The target is a DUF4102 domain-containing protein from Mesorhizobium sp. Its binding site is a helical face, part nonpolar and part charged, alongside a strand and a loop.

Target sequence: MAHGESAVKITKRTVDAVKANGTDFYVFDSELIGFGIRVRSTGAMSYIVRYRAGSGRSAPVKRVTIAKVGKVTPDQARDVADITRVAEIRGGRLS

Starting antibody Fv: VH: EVQLVESGGGLVQPGGSLRLSCAASGFDFTPSLDHWVRQAPGKGLEWVASIIPLTGRRYYADSVKGRFTISADTSKNTAYLQMNSLRAEDTAVYYCARFYSSSRRQLKFLYWGQGTLVTVSS VL: DIQMTQSPSSLSASVGDRVTITCRASQSIDNWLAWYQQKPGKAPKLLIYSASTLQSGVPSRFSGSRSGTDFTLTISSLQPEDFATYYCQQNFAAPPTFGQGTKVEIK

Folding the sequences together gives this model.
């Protein structure tokens, strides 16, 4: 991912440092494009992966929930997100 | 000692159904993927279906979509393949396999069972 | 799905020969490729993962390499127990997919 202001390597320390702020927001991973944490206004956190469902820029963007934070490590969630992203864009085309 | 054991294979007529099980023991982690892979007599390996146990998302080969259903019961450490509307071309040894990654983008362990034979014949 | 194109489909070789099997991915899969050996009536056995890393217990005569989307399995000096069918498999994405296989036969 090209560096953005919100991109950070998601680690246990990163996850532990996330604070709910009364709104829904995302923290995106700097190592795997589309992988991130969805933080609900309630403070509930889940790992997610965002991707285009198909090839080309006109394909819809989708988000898949991987697991609740705490159920798996950040590395496990990233690995599952990577597999999910490629499988969901049908045969693993990374254009 | 980690182990995968397939069961449920047998002889069935075309149009019939079978349910395969893949019981795992000795694993202390949730796999990234559970797979079913088949091999027709004298032929190569053909992927059949996968499930990501963590998310429940399922993927199927075109040849089995609509007829086969993969599932997993993590509390029993078992994956299943429900096979309906069986055809002669489904005749194969069916292997289950588990994949997990212990680090980002690096395969570390892939485990296979010994297979269970499914024969679809009139 | 990522297609894995394996070549040759079969080869004949003598004990002591250097054997090379190639596998091409239909897209980039980084180094997420495994090589398996399968003998008749047996489940596949993992030889190499991450393109070039030998699985524990696999003899050092087996090696793997990558150049872009092209992957190579090499057996530096073929032994009698190496006559088998070999498969590549990508583990970059679900669903995992296999090459068509290469049968290594006694000349």
């Amino acid at each position: 991912m090209a560096h953005g202001e919100s991109a950070v390597k998601i680690t246990k320390r990163t996850v532990d440092a996330v604070k709910a702020n009364g709104t829904d927001f995302y923290v995106f991973d700097s190592e795997l494009i589309g992988f991130g944490i969805r933080v609900r206004s309630t403070g509930a956190m889940s790992y997610i992966v965002r991707y285009r469902a198909g090839s080309g820029r006109s394909a819809p963007v989708k988000r898949v929930t991987i697991a609740k934070v705490g159920k798996v490590t950040p590395d496990q969630a990233r690995d599952v997100a990577d597999i999910t992203r490629v499988a969901e864009i049908r045969g693993g085309r990374l254009s | 000692e980690v182990q995968l054991v397939e069961s449920g294979g047998g002889l069935v007529q075309p149009g019939g159904s079978l349910r395969l099980s893949c019981a795992a023991s000795g694993f202390d982690f949730t796999p990234s993927l559970d797979h079913w892979v088949r091999q027709a007599p004298g032929k190569g390996l053909e992927w059949v279906a996968s499930i990501i146990p963590l998310t429940g998302r399922r993927y199927y080969a075109d040849s089995v979509k609509g007829r086969f259903t993969i599932s997993a019961d993590t509390s029993k450490n078992t994956a299943y393949l429900q096979m309906n509307s069986l055809r002669a071309e489904d005749t194969a040894v069916y292997y289950c396999a588990r994949f997990y990654s212990s680090s980002r983008r690096q395969l570390k362990f892939l485990y296979w069972g010994q297979g269970t034979l499914v024969t679809v014949s009139s | 799905d990522i297609q894995m194109t394996q070549s040759p489909s079969s080869l004949s070789a003598s004990v002591g020969d250097r054997v090379t099997i190639t596998c091409r991915a239909s897209q980039s899969i980084d180094n997420w490729l495994a090589w398996y050996q399968q003998k008749p009536g047996k489940a596949p056995k993992l030889l190499i993962y991450s393109a070039s890393t030998l699985q524990s217990g696999v003899p050092s005569r087996f090696s793997g390499s990558r150049s872009g989307t092209d992957f190579t399995l090499t057996i530096s000096s073929l032994q009698p127990e190496d006559f088998a069918t070999y498969y590549c498999q990508q583990n970059f994405a679900a669903p995992p997919t296999f090459g068509q296989g290469t049968k290594v036969e006694i000349k």

HC and LC mark the antibody's heavy and light chains, each numbered sequentially. All structures and binding effects described here are inferred by computation, not observed in experiments. The starting Fv is the current lead until a variant displaces it.

## HC 52, 54, 57 and 105

What does HC I52L+L54M+R57L+R105H do? Predicted binding is about the same, so the lead stays. In a shifted pose, HC Met54 covers less of the target, and HC Leu57 gives up a salt bridge to target Glu88. Perhaps in compensation, HC Leu52 adds target Val80 and Ile83, and HC His105 hydrogen-bonds to target Asp82.

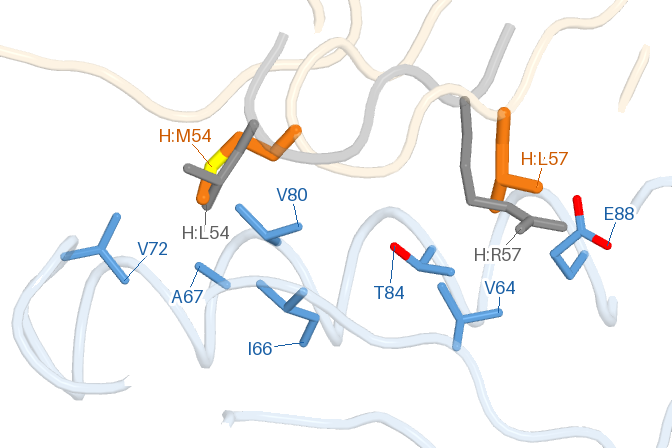
HC L54M+R57L near target Val72, Val80 and Glu88, with old side chains gray, new ones orange and target residues blue. The close-ups each come from a single predicted structure, whose polar contacts are dashed; the text counts only contacts that most of the models share.

## HC 59 and 104

How about HC Y59M+R104S? The predicted effect is negative. HC Tyr59 hydrogen-bonds to target Glu88, and HC Arg104 forms a salt bridge with target Glu31. Neither replacement suits those roles, though without a reliable pose this explanation is an inference.

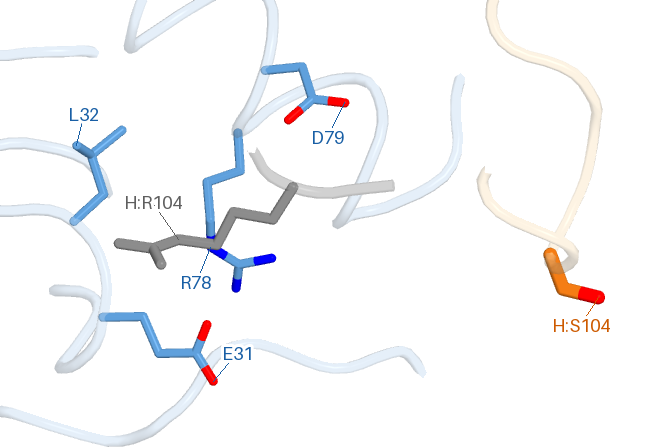
HC R104S, superposed, near target Glu31 and Arg78.

## HC 55 and 59

Where does HC T55K+Y59W land? It comes out far behind in the prediction, with no dependable pose. Lysine would bring charge to where HC Thr55 meets nonpolar target Ile66, and tryptophan lacks the hydroxyl of HC Tyr59.

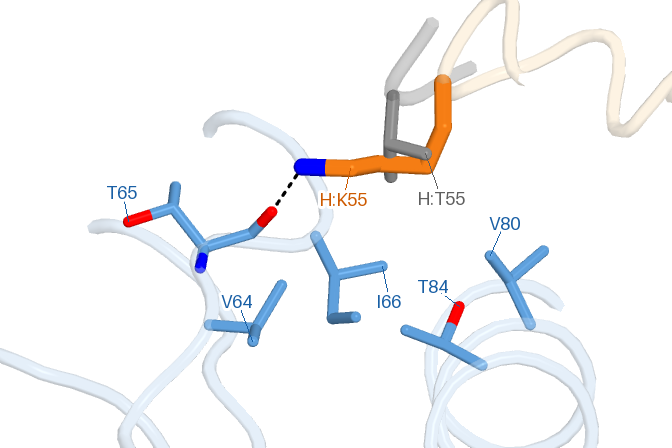
HC T55K beside target Val64 and Ile66.

## HC 54, 55, 59 and 104

What follows from HC L54Y+T55G+Y59S+R104I? The modelled interface deteriorates sharply, and its geometry becomes uncertain. HC Leu54 nestles among target Ile66, Ala67, Val72 and Val80, where tyrosine may be too bulky. The other mutations all replace contacting side chains too.

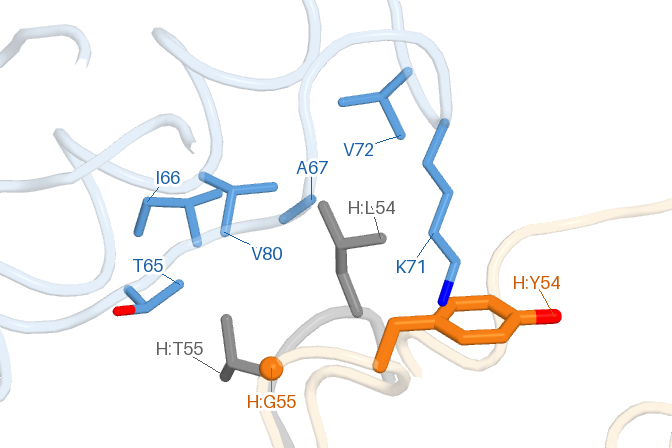
HC L54Y+T55G, superposed, near target Ile66, Val72 and Val80.

## HC 52 and 101

And HC I52L+S101A? This variant is predicted to bind worse and cannot be placed reliably. HC Ile52 rests on target Thr84, while HC Ser101 hydrogen-bonds to target Asp79. Since HC Leu52 is tolerated in the first variant, the missing hydroxyl is a plausible suspect.

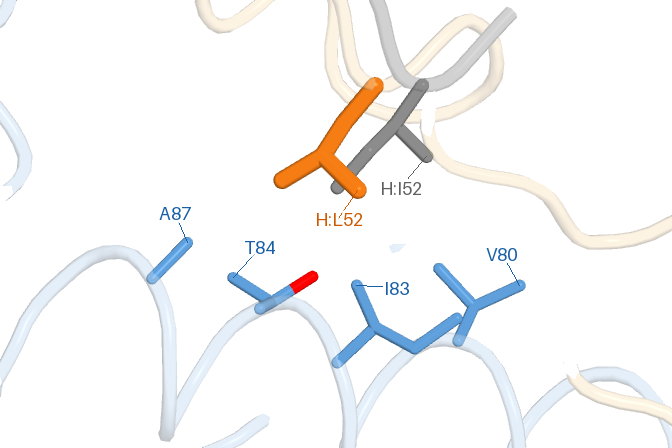
HC I52L beside target Ile83 and Thr84.

## HC 55 and 59 again

What would you expect of HC T55S+Y59D? It is predicted to diminish binding. The pose is unclear, but serine offers target Ile66 less surface, and aspartate may repel target Glu88.

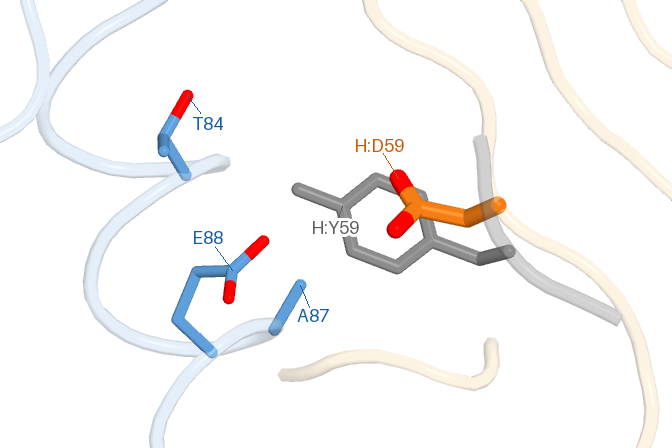
HC Y59D, superposed, near target Ala87 and Glu88.

## HC 99

Does HC F99M make a difference? The prediction hardly moves, and the mutation is not kept. Methionine loses the ring's contact with target Ile83, while LC Trp32 picks up target Arg90, possibly offsetting that loss.

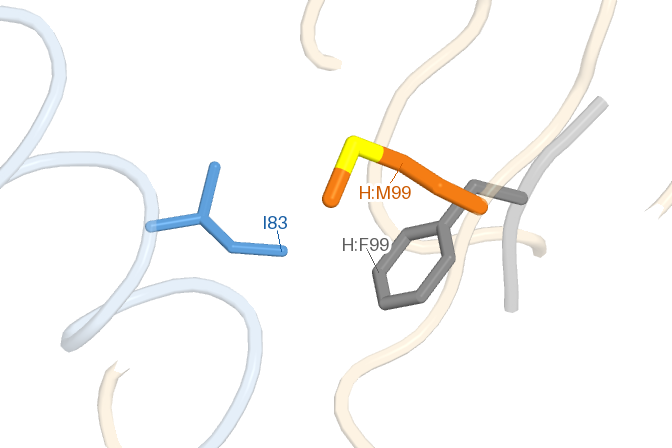
HC F99M beside target Ile83.

## HC 59 and 105, LC 27 and 92

How does HC Y59F+R105Y with LC Q27Y+F92L fare? It comes out behind in the prediction, without a trustworthy pose. Both LC positions only graze the target in the current lead. HC Phe59 keeps the ring but cannot hydrogen-bond to target Glu88, one possible cause among four mutations.

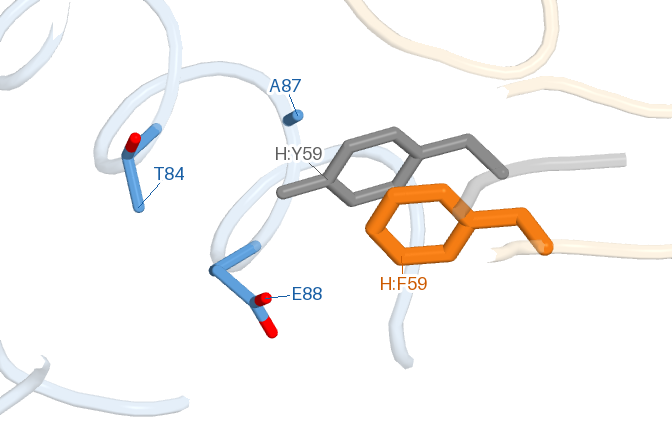
HC Y59F beside target Ala87 and Glu88.

## HC 52

What happens with HC I52R alone? The predicted effect is negative, and the placement is uncertain. A long, charged side chain probably fits poorly where compact isoleucine lies against target Thr84.

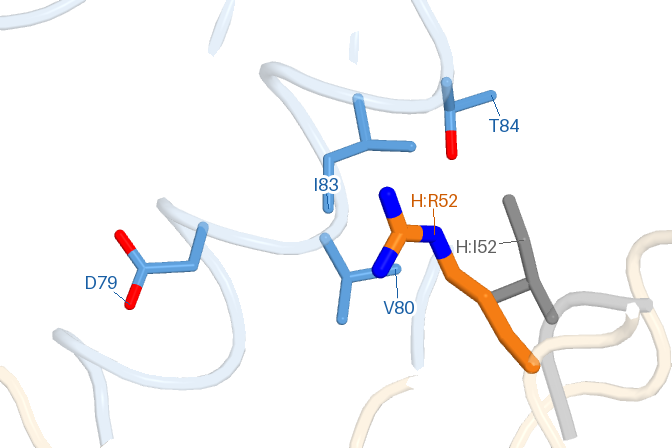
HC I52R, superposed, near target Ile83 and Thr84.

## HC 59 and LC 27

What if HC Y59D joins LC Q27I? The pair is predicted to bind worse, with no settled pose. LC Gln27 merely brushes target Gly91, so the likelier cost is trading HC Tyr59 for an acid next to target Glu88.

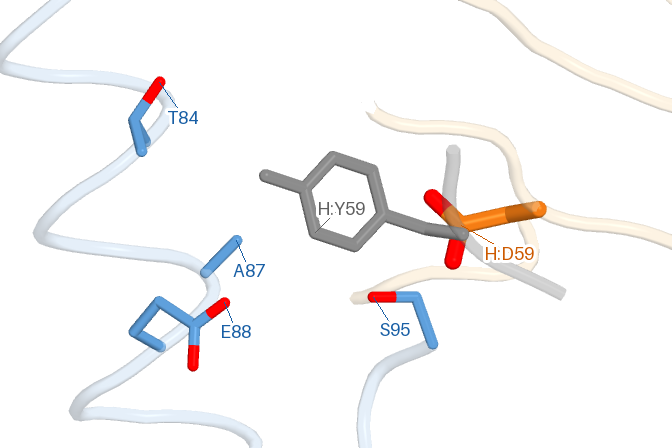
HC Y59D near target Thr84, Ala87 and Glu88.

## HC 52 and LC 27

Which way does HC I52E with LC Q27N go? It is predicted to diminish binding greatly. No firm pose emerges, but alongside the arginine result, this suggests that HC 52 accepts neither charge well.

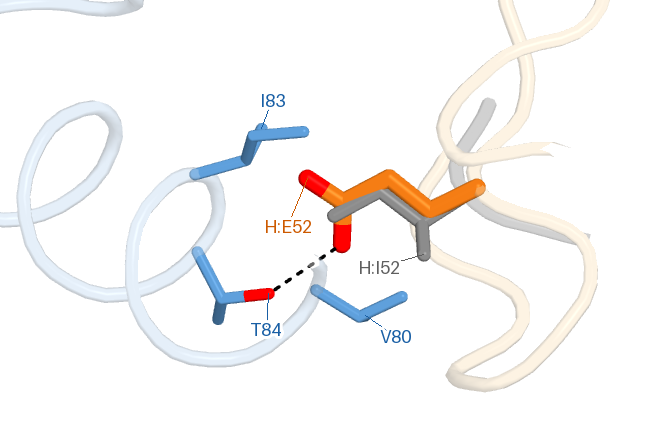
HC I52E near target Val80, Ile83 and Thr84.

## HC 31 and LC 92

What comes of HC P31T with LC F92Y? The modelled interface improves, and this variant becomes the current lead. In CDR-H1, HC Thr31 meets target Gln76 and Val80, where proline has no lasting contact. In CDR-L3, LC Tyr92 lies against target Arg90, whereas phenylalanine only skims target Val86. Aromatic rings pair well with arginine, but either mutation could supply the gain.

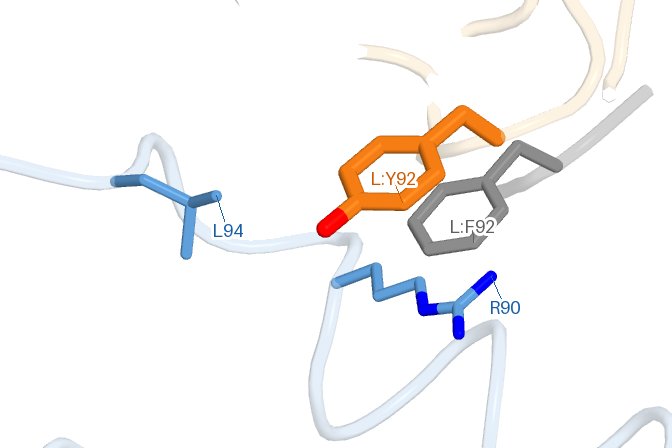
LC F92Y, superposed, near target Arg90 and Leu94.

## HC 54 and 59

How does HC L54A+Y59R compare? It is predicted to bind far worse, and its pose is unresolved. Alanine is probably too short to span target Ala67, Val72 and Val80. Arginine could pair with target Glu88, but gives up the ring that covers target Ala87.

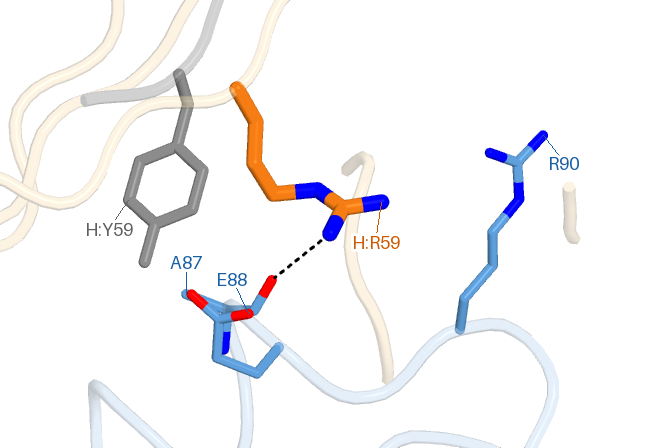
HC Y59R near target Ala87, Glu88 and Arg90.

## LC 93

What does LC A93S bring? The predicted effect is roughly neutral, so alanine stays. Both side chains lean on target Arg90, and the hydroxyl finds no hydrogen-bond partner on the target. HC Arg104 regains contact with target Glu31, without evident benefit.

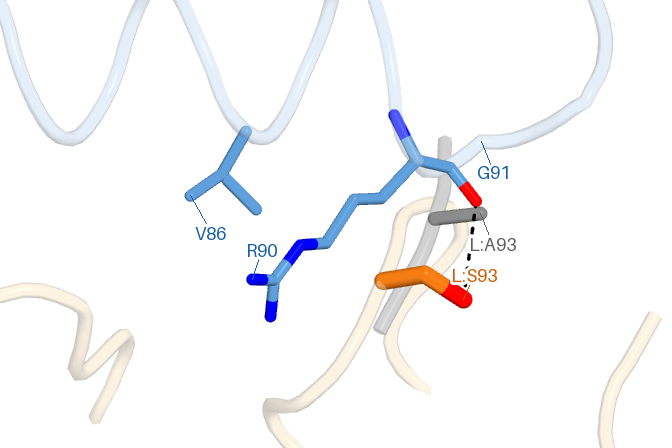
LC A93S near target Val86, Arg90 and Gly91.

## HC 55 and 105, LC 32 and 94

What about HC T55V+R105G with LC W32Y+A94V? This variant comes out far ahead in the prediction and becomes the current lead. HC Val55 swaps a hydroxyl for a methyl and touches target Val64 as well as Ile66, a nonpolar match. The backbone of HC Gly105 hydrogen-bonds to target Asp82, where arginine holds no stable contact.

LC Val94 settles on target Ala87, replacing alanine's glancing contacts, while LC Tyr32 largely loses tryptophan's hold on target Arg90. Added nonpolar packing may explain the result, but no mutation is isolated.

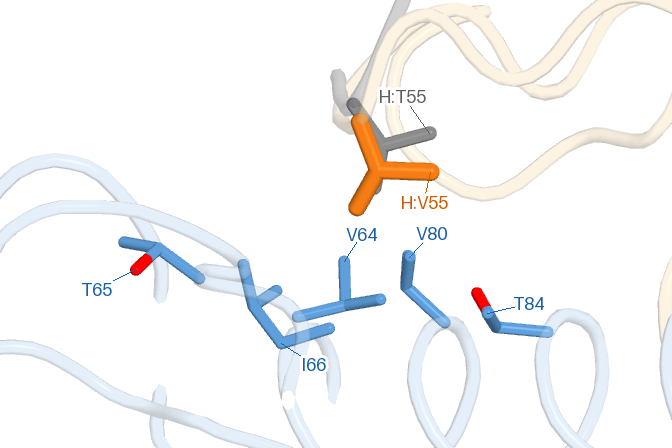
HC T55V beside target Val64 and Ile66.

## LC 95

What is the effect of LC P95L? It is predicted to boost binding and is carried forward. Leucine contacts target Gly91 in place of proline's contact with target Arg93. The pose shifts, and LC Val94 now also reaches target Ile83 and Val86, so part of the benefit may come through this neighbour.

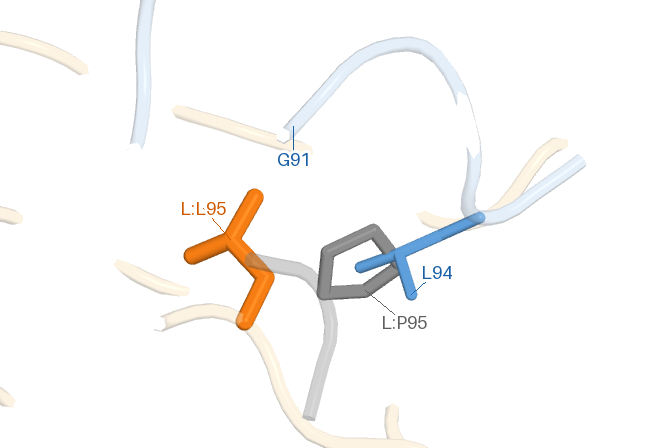
LC P95L, superposed, near target Gly91 and Leu94.

## HC 30

Does HC T30S matter? Predicted binding is essentially level, and the current lead stands. Threonine only grazes target Val72, so serine apparently loses little by letting go.

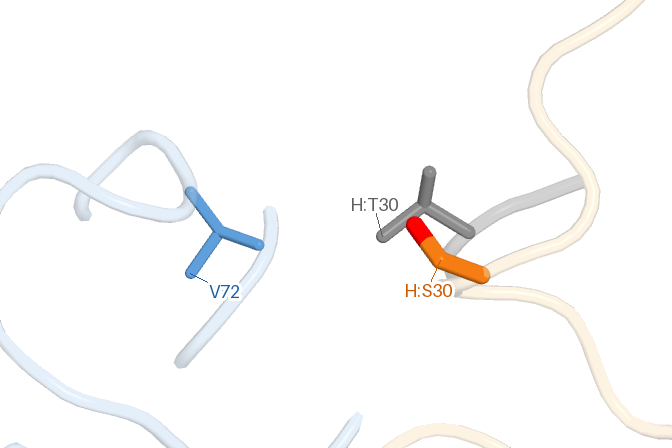
HC T30S near target Val72.

## What the target wants

The best design overall carries HC P31T+T55V+R105G and LC W32Y+F92Y+A94V+P95L. It is predicted to bind far better than the start, with a confidently modelled interface.

Its sequence: VH: EVQLVESGGGLVQPGGSLRLSCAASGFDFTTSLDHWVRQAPGKGLEWVASIIPLVGRRYYADSVKGRFTISADTSKNTAYLQMNSLRAEDTAVYYCARFYSSSRGQLKFLYWGQGTLVTVSS VL: DIQMTQSPSSLSASVGDRVTITCRASQSIDNYLAWYQQKPGKAPKLLIYSASTLQSGVPSRFSGSRSGTDFTLTISSLQPEDFATYYCQQNYAVLPTFGQGTKVEIK

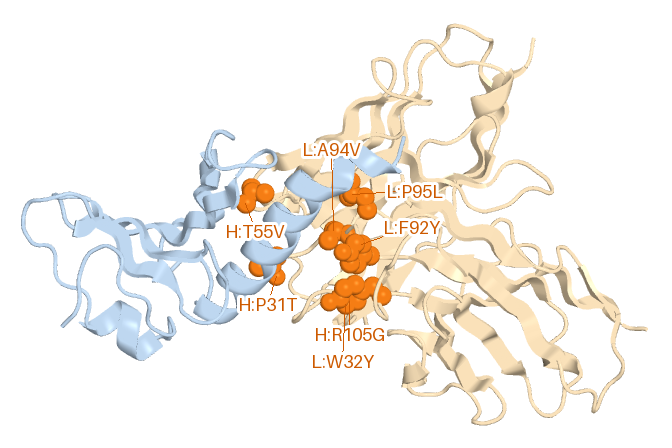
The whole final complex, with the target pale blue, the binder pale orange and side chains changed from the start as orange spheres.

The predictions favor aliphatic side chains in CDR-H2: HC Ile52 on target Ile83 and Thr84, and HC Leu54 and Val55 over the patch around target Ile66. HC Thr31 extends this surface to target Gln76. In CDR-L3, they favor LC Tyr92 against target Arg90, with nonpolar LC Val94 and Leu95 along the helix. Polar partners meet the target's acids: HC Tyr59 and Arg57 at Glu88, and HC Tyr100 and Lys108 at Asp79.

The predictions argue against charge at HC 52. They also caution against alanine or tyrosine at HC 54 and against replacing HC Tyr59, although those mutations are only ever tried alongside others.